# Reading a nanobody interface on a Chitinibacter protein

The target is a DUF2531 family protein from Chitinibacter, or possibly one domain of it.

Target sequence: MLISAALFLAVATIPSPTSERDQLRQSEHMYWRAINTQQIDLWMGKEEVWRLTVSPNCPAWPTGNLTLVTRKGHFKRQQSIVANASDSCRLMRIEPQPGSANHSLPTLKVLTVDVNSPKGNNKP

Starting nanobody: QVQLVESGGGLVQTGDSLRLSCAASGRTISSLSVGWFRQAPGKERELVAAILSNGDSAYYADFAKGRFTISRDNAKNMLYLRMSSLKPEDTAVYYCAATDSKSFYSDPNKLQYWGQGTQVTVSS

The two are predicted to dock like this:
């Protein structure tokens, strides 16, 4: 607990380097490209690109459109965002990728299932 | 404009399989994001599975993974839920639901079109 009273005092709140985020609001039209087995680039528009990194035990990326999970309209770090993946497959990092914005927009789309807690006992 | 009619519910035993059907009319099912919800007695309506209009991948709630399969037949304008290894806790009214949105939502209040429901009862 005290780990660190000294560590606590030495650790001022360090801002995320270079605009890394803990969550990212989904866009109406999103596109994607695989970078490697753990990373995709996500286009939120022609000039807004984010690199998403997932943990190692995630399923392979599909060859077509990608279905991701949002919560209250956001992709959230430390939560599972890959549909049908185990709980150990989690979003680990969200980083801006402005260099990718210089490439043509990918054609493959990202679709979302937004998983919110229903408020009260709602009917359709 | 969109009508959804579920069928295929009934009384089954623990361990059985059952296929639910949802007939869509008014629009082609391929133009919609569609899914299944269920509501057990005394509980809130909860998302079971979804297929989005632009994707081949499906989303499954944790309790459905490995036991339930959602599918659609665009030529027949049908949505299906095949349930296997049924348990008493799967007892519920099952609803077909749809939206014009590219995203799907676990919040029932965000879905536009609903069927009347079909009862599934799993005896021990």
């Amino acid at each position: 607990m005290l780990i660190s009273a000294a560590l606590f005092l030495a650790v001022a709140t360090i801002p995320s380097p270079t605009s890394e985020r803990d969550q990212l609001r989904q866009s109406e039209h999103m596109y994607w490209r695989a970078i490697n087995t753990q990373q995709i680039d996500l286009w939120m528009g022609k000039e807004e690109v984010w690199r998403l990194t997932v943990s190692p035990n995630c399923p392979a990326w599909p060859t077509g459109n990608l279905t991701l999970v949002t919560r209250k309209g956001h992709f959230k770090r430390q939560q599972s965002i890959v549909a049908n993946a185990s709980d150990s497959c989690r979003l680990m990092r969200i980083e801006p990728q402005p260099g990718s914005a210089n490439h043509s927009l990918p054609t493959l789309k990202v679709l979302t299932v937004d998983v919110n807690s229903p408020k009260g006992n709602n009917k359709p | 404009q969109v009508q959804l009619v579920e069928s295929g519910g009934g009384l089954v035993q623990t361990g059985d399989s059952l296929r639910l059907s949802c007939a869509a009319s008014g629009r082609t099912i391929s133009s919609l994001s569609v899914g299944w919800f269920r509501q057990a007695p005394g509980k809130e309506r909860e998302l079971v599975a979804a297929i989005l209009s632009n994707g081949d991948s499906a989303y499954y709630a944790d309790f459905a993974k490995g036991r339930f399969t959602i599918s659609r037949d665009n030529a027949k304008n049908m949505l299906y839920l095949r349930m296997s290894s049924l348990k008493p806790e799967d007892t519920a009214v099952y609803y077909c639901a749809a939206t014009d949105s590219k995203s799907f939502y676990s919040d029932p209040n965000k879905l536009q079109y609903w069927g009347q429901g079909t009862q599934v009862t799993v005896s021990s």

The site includes the target's strand residues T67, V69, K109 and L111 through V115, with loop residues such as Q26, H29, N65 and N84 around them. Numbering runs sequentially along each chain, not by an antibody scheme.

Nothing here is measured in a lab: structures and outcomes are both computed. Each trial changes the binder and is compared with the reference, the best design so far.

## Trial 1: S103A and F104A

In CDR3, S103 hydrogen-bonds to the target's Q26 and T112, while F104 pairs backbones with its T112 and D114. With both changed to alanine, the binder is predicted to bind far less strongly. No reliable pose emerges. Alanine can still pair its backbone, so the side chains probably matter, though their effects cannot be separated here.

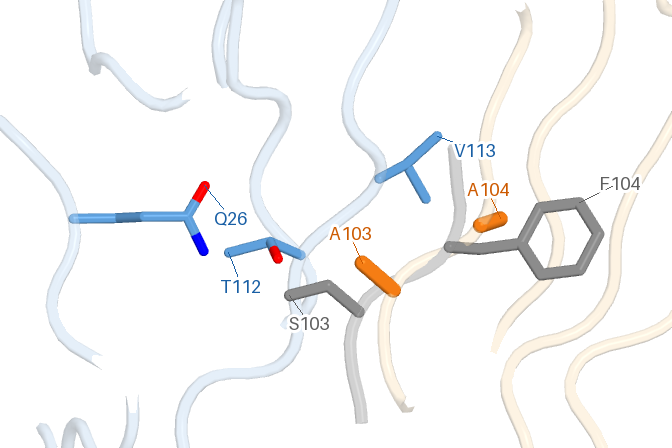
S103A and F104A near the target's Q26, T112 and V113, with old side chains gray, new ones orange and target residues blue. The close-ups each come from a single predicted structure, whose polar contacts are dashed; the description keeps to bonds found in a majority of the models.

## Trial 2: K102D

K102, also in CDR3, rests against the target's L111. Following K102D, the modelled complex is more stable, and this becomes the reference. The aspartate keeps that contact, forms a salt bridge with the target's K109, hydrogen-bonds to H29 and pairs backbones with T112. Reversing the charge likely turns repulsion from K109 into attraction.

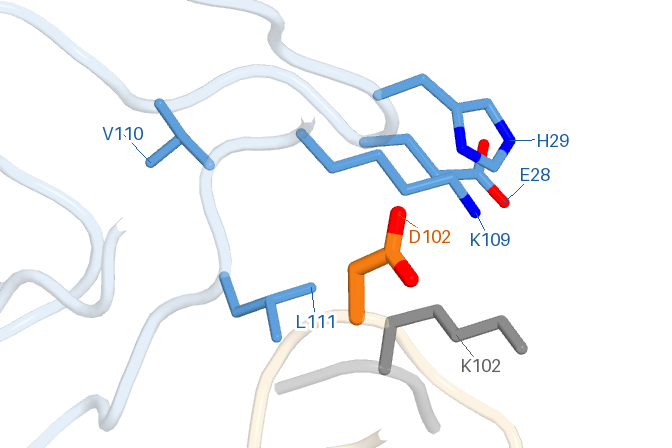
K102D beside the target's H29, K109 and L111.

## Trial 3: A58H

A58 in CDR2 only grazes the target's A83 and N84. A58H appears unfavorable to predicted binding. The histidine's backbone hydrogen-bonds to the target's N84, and nearby binder residues gain packing, so the contacts do not explain the loss.

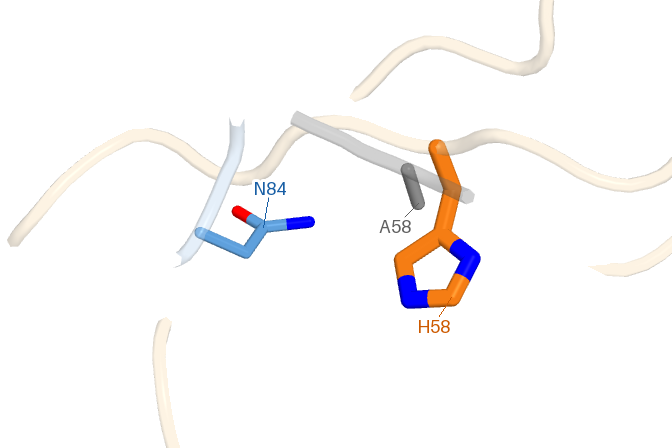
A58H next to the target's N84.

## Trial 4: L52D and S106T

L52 in CDR2 lies against the target's T67, L111, T112 and V113. S106 in CDR3 pairs backbones with the target's D114 and hydrogen-bonds to the backbone of D114 and N116. With L52D and S106T, the binder is expected to bind far less strongly.

D52 retains only the target's L111, while T106 keeps the D114 bonds, loses N116 and meets V115. Placing a charge on a largely nonpolar patch is the likelier cause, but neither change is isolated.

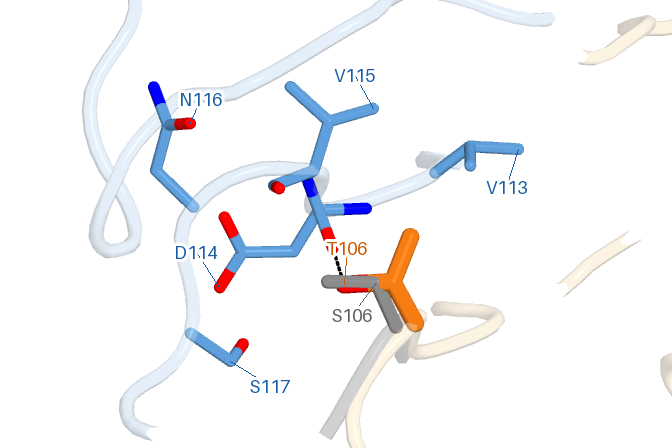
S106T along the target's D114, V115 and N116.

## Trial 5: L52Y

This trial changes only L52, the leucine covering the target's T67 and L111 through V113. Following L52Y, the computed complex is less stable. Tyrosine keeps most of the packing and adds hydrogen bonds to the target's backbone at T112 and V113. Leucine's smaller, nonpolar shape may simply fit better.

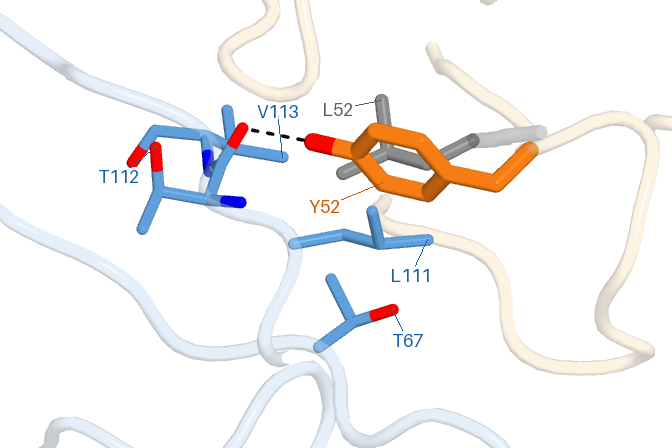
L52Y against the target's T67, L111, T112 and V113.

## Trial 6: S57E

S57 in CDR2 makes only slight contact with the target's T67. S57E seems inconsequential for predicted binding, so the reference stands. Glutamate hydrogen-bonds to that residue's backbone, a gain perhaps offset by the cost of shedding water from a charged group.

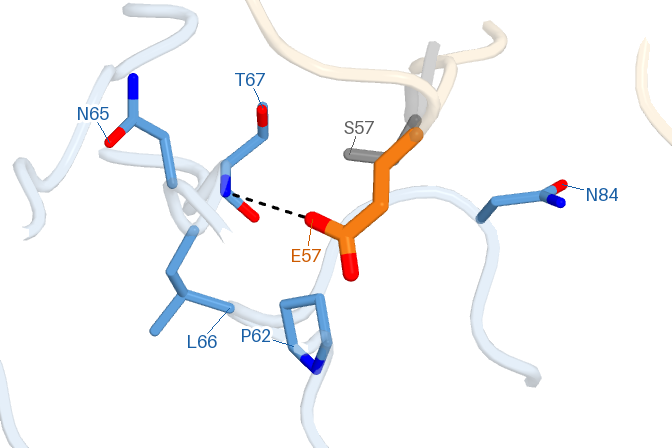
S57E near the target's N65, L66 and T67.

## Trial 7: N54H

N54 in CDR2 brushes the target's N65. With N54H, the binder is predicted to bind about as strongly. Histidine makes the same faint contact, suggesting that this side chain contributes little.

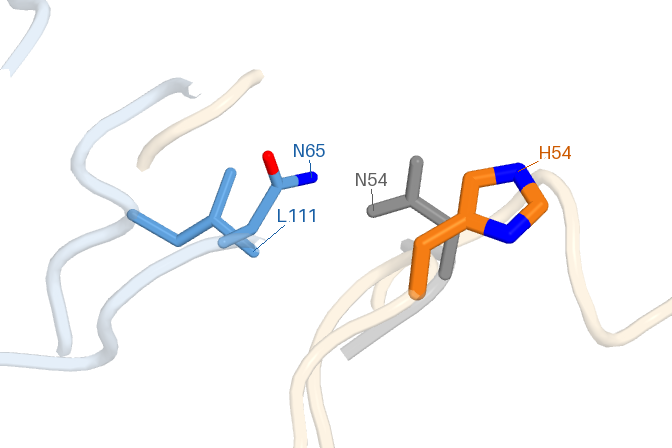
N54H near the target's N65 and L111.

## Trial 8: Y59R and S103Y

Y59 in CDR2 covers the target's V69, V113 and V115, and S103 bonds to its Q26 and T112. Following Y59R and S103Y, the complex is predicted to be far less stable, and its pose is uncertain. Arginine probably suits the valines poorly, and a rigid ring may crowd position 103. Either could be responsible.

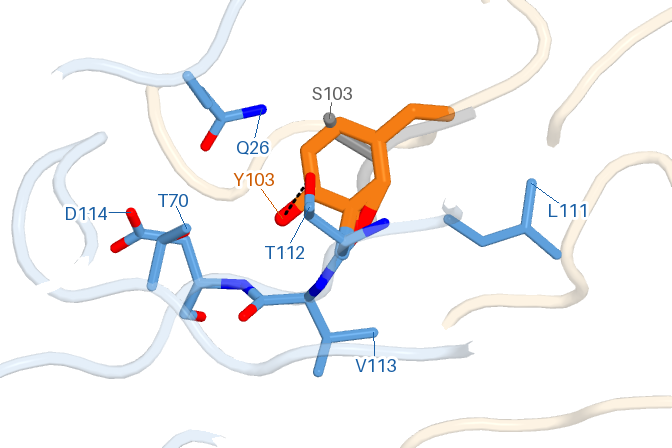
S103Y near the target's Q26, T112 and D114.

## Trial 9: N54Y and F104Y

N54 sits lightly on the target's N65, while F104 pairs with its T112 and D114. Together, N54Y and F104Y appear strongly unfavorable to modelled binding, leaving no dependable pose. Since position 54 accepts histidine, suspicion falls on the added hydroxyl at 104, without proof.

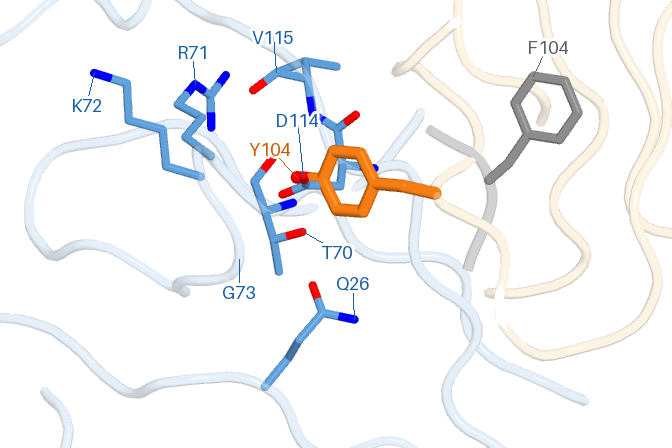
F104Y laid onto the reference pose, near the target's T70, R71, K72 and D114.

## Trial 10: S57N and S106E

S57 skims the target's T67, and S106 bonds to its backbone at D114 and N116. With S57N and S106E, the binder is expected to bind more strongly, and both enter the reference.

N57 packs against the target's T67 and hydrogen-bonds with it and the backbone of A83. E106 keeps the pairing with the target's D114, lies against V115 and bonds to the backbone of N116 and S117. Both loops seem better anchored, so the credit stays with the pair.

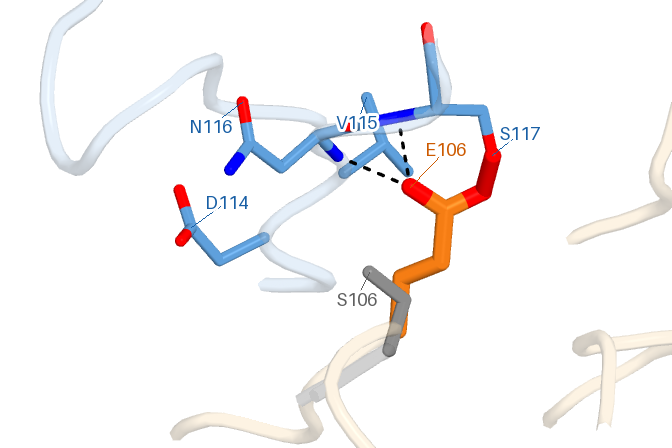
S106E along the target's D114 through S117.

## Trial 11: F104E

F104, whose backbone pairs with the target's T112 and D114, now changes alone. Following F104E, the modelled complex is far less stable, with no trustworthy pose. The phenyl ring probably helps seat CDR3 in a way that backbone bonds alone do not capture. Glutamate also brings a like charge near the target's D114.

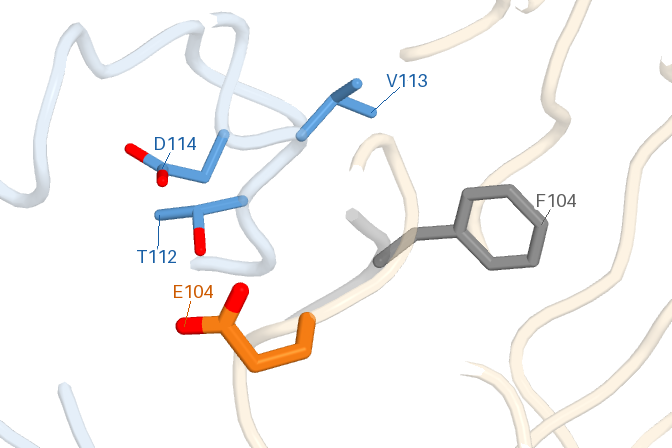
F104E laid onto the reference pose, beside the target's T112, V113 and D114.

## Trial 12: N57D

N57 hydrogen-bonds to the target's T67 and A83. N57D seems to make little difference to predicted binding, and asparagine stays. Aspartate only grazes those residues, so the bonds may be dispensable. That hints, without showing it, that S106E contributes more to trial 10.

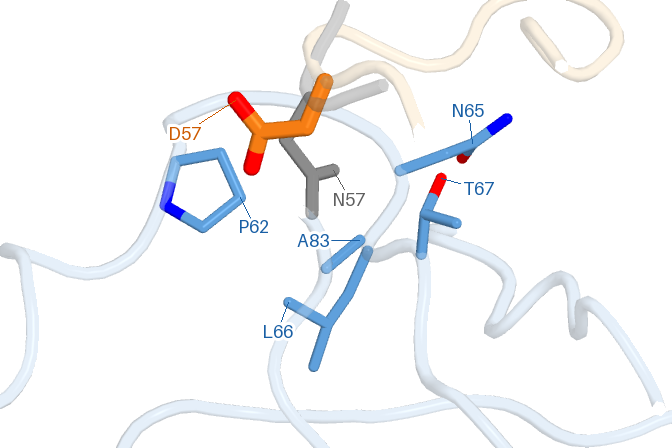
N57D near the target's T67 and A83.

## Trial 13: G55S

G55 in CDR2 has little contact with the target's N65 and L111. With G55S, the binder is predicted to bind more strongly, giving a new reference. Serine packs against the target's N65 and hydrogen-bonds to its backbone and to T67. The binder's N54 also gains backbone pairing with N65, suggesting that the small hydroxyl side chain settles the loop.

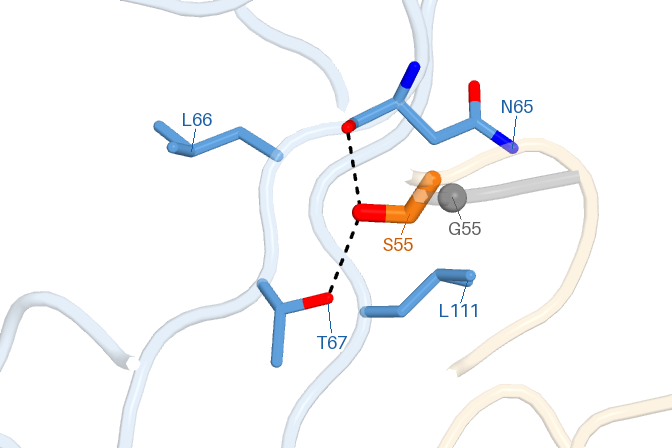
G55S beside the target's N65, T67 and L111.

## Trial 14: N54G

N54 now pairs backbones with the target's N65. Following N54G, the computed complex is about equally stable, and the reference is kept. Glycine preserves the pairing, which needs no side chain.

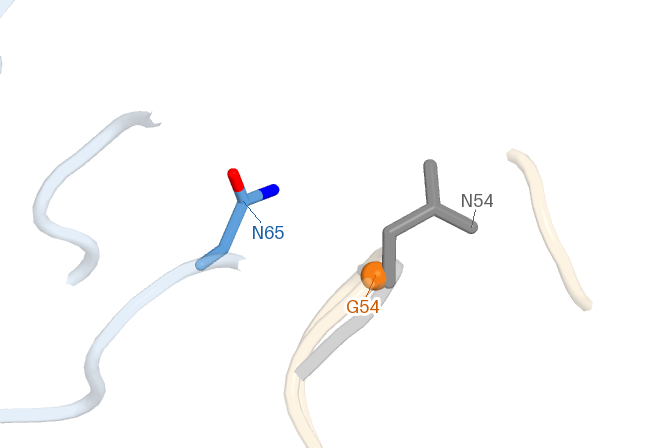
N54G next to the target's N65.

## Trial 15: N57Q and F104Y

N57 bonds to the target's T67 and A83, and F104 to its T112 and D114. Combined, N57Q and F104Y appear very unfavorable to predicted binding, and the pose is unresolved. Position 57 tolerates other polar residues, and F104Y also features in trial 9, making it the likelier cause, though it is never tested alone.

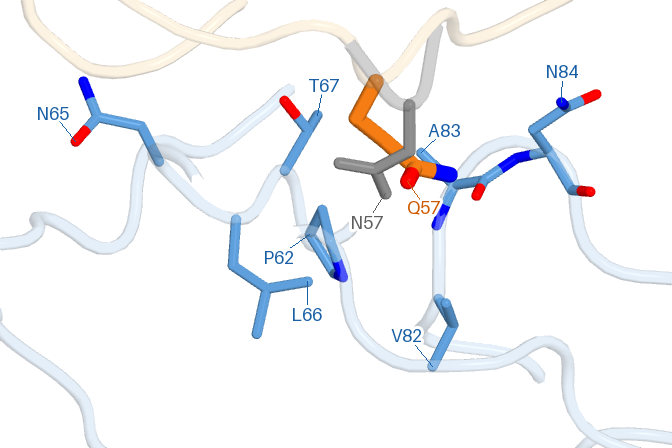
N57Q laid onto the reference pose, near the target's T67, A83 and N84.

## Trial 16: S33D

S33 in CDR1 just reaches the target's L111. With S33D, the binder is expected to bind far less strongly, and no convincing pose forms. So slight a contact explains little, but a charge beside that leucine may be costly.

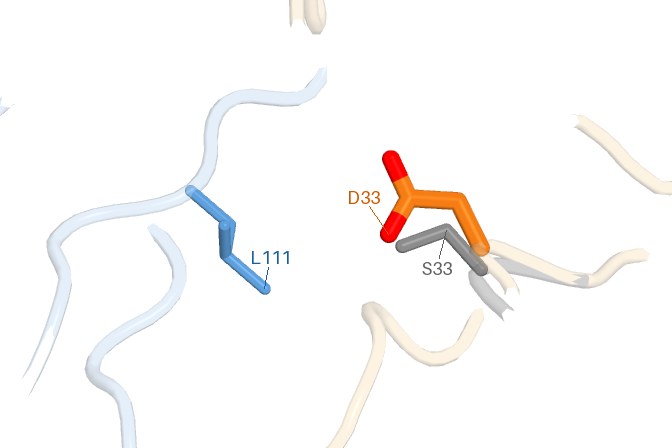
S33D laid onto the reference pose, near the target's L111.

## Trial 17: S103R

S103 hydrogen-bonds to the target's Q26 and T112. Following S103R, the modelled complex is about as stable, so serine stays. Arginine gives up those bonds but lies against the target's Q26 and bonds to the backbone of S27. This exchange suggests that serine is not essential.

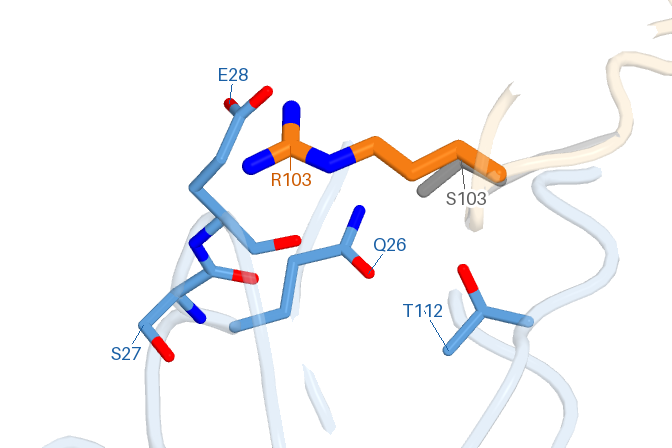
S103R near the target's Q26, S27 and T112.

## The resulting design

The best design comes from trial 13 and carries G55S, S57N, K102D and S106E. It is predicted to bind far better than the starting nanobody.

Final sequence: QVQLVESGGGLVQTGDSLRLSCAASGRTISSLSVGWFRQAPGKERELVAAILSNSDNAYYADFAKGRFTISRDNAKNMLYLRMSSLKPEDTAVYYCAATDSDSFYEDPNKLQYWGQGTQVTVSS

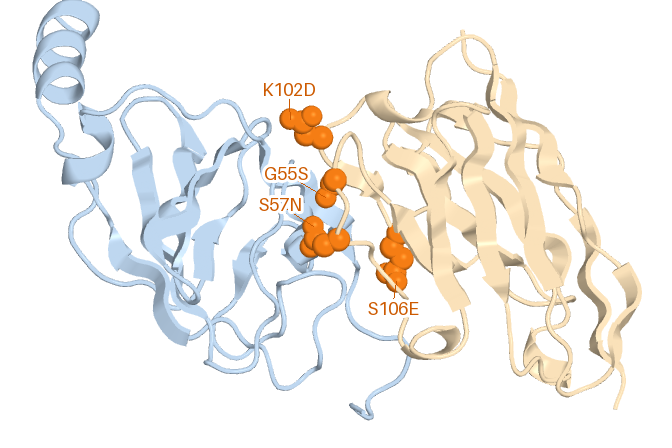
The whole complex, with the target pale blue, the binder pale orange and side chains that differ from the start as orange spheres.

## What this target wants

The predictions favor a CDR3 whose backbone pairs with the target's T112 and D114 through binder positions 102, 104 and 106. They favor aspartate at 102, facing the target's K109 and H29, and phenylalanine at 104, where every variant carrying a replacement fares far worse.

In CDR2, they favor leucine at 52 and the original tyrosine at 59 over the target's nonpolar strand surface, though 59 is never changed alone. Serine at 55 suits the target's N65 and T67. Asparagine at 57 and glutamate at 106 are favored as a pair, while positions 54, 57 and 103 each accept some substitutions.

The predictions argue against aspartate at 33, histidine at 58, tyrosine at 52 and, less certainly, charges at 52 or 59. Added hydrogen bonds alone do not guarantee a better computed design.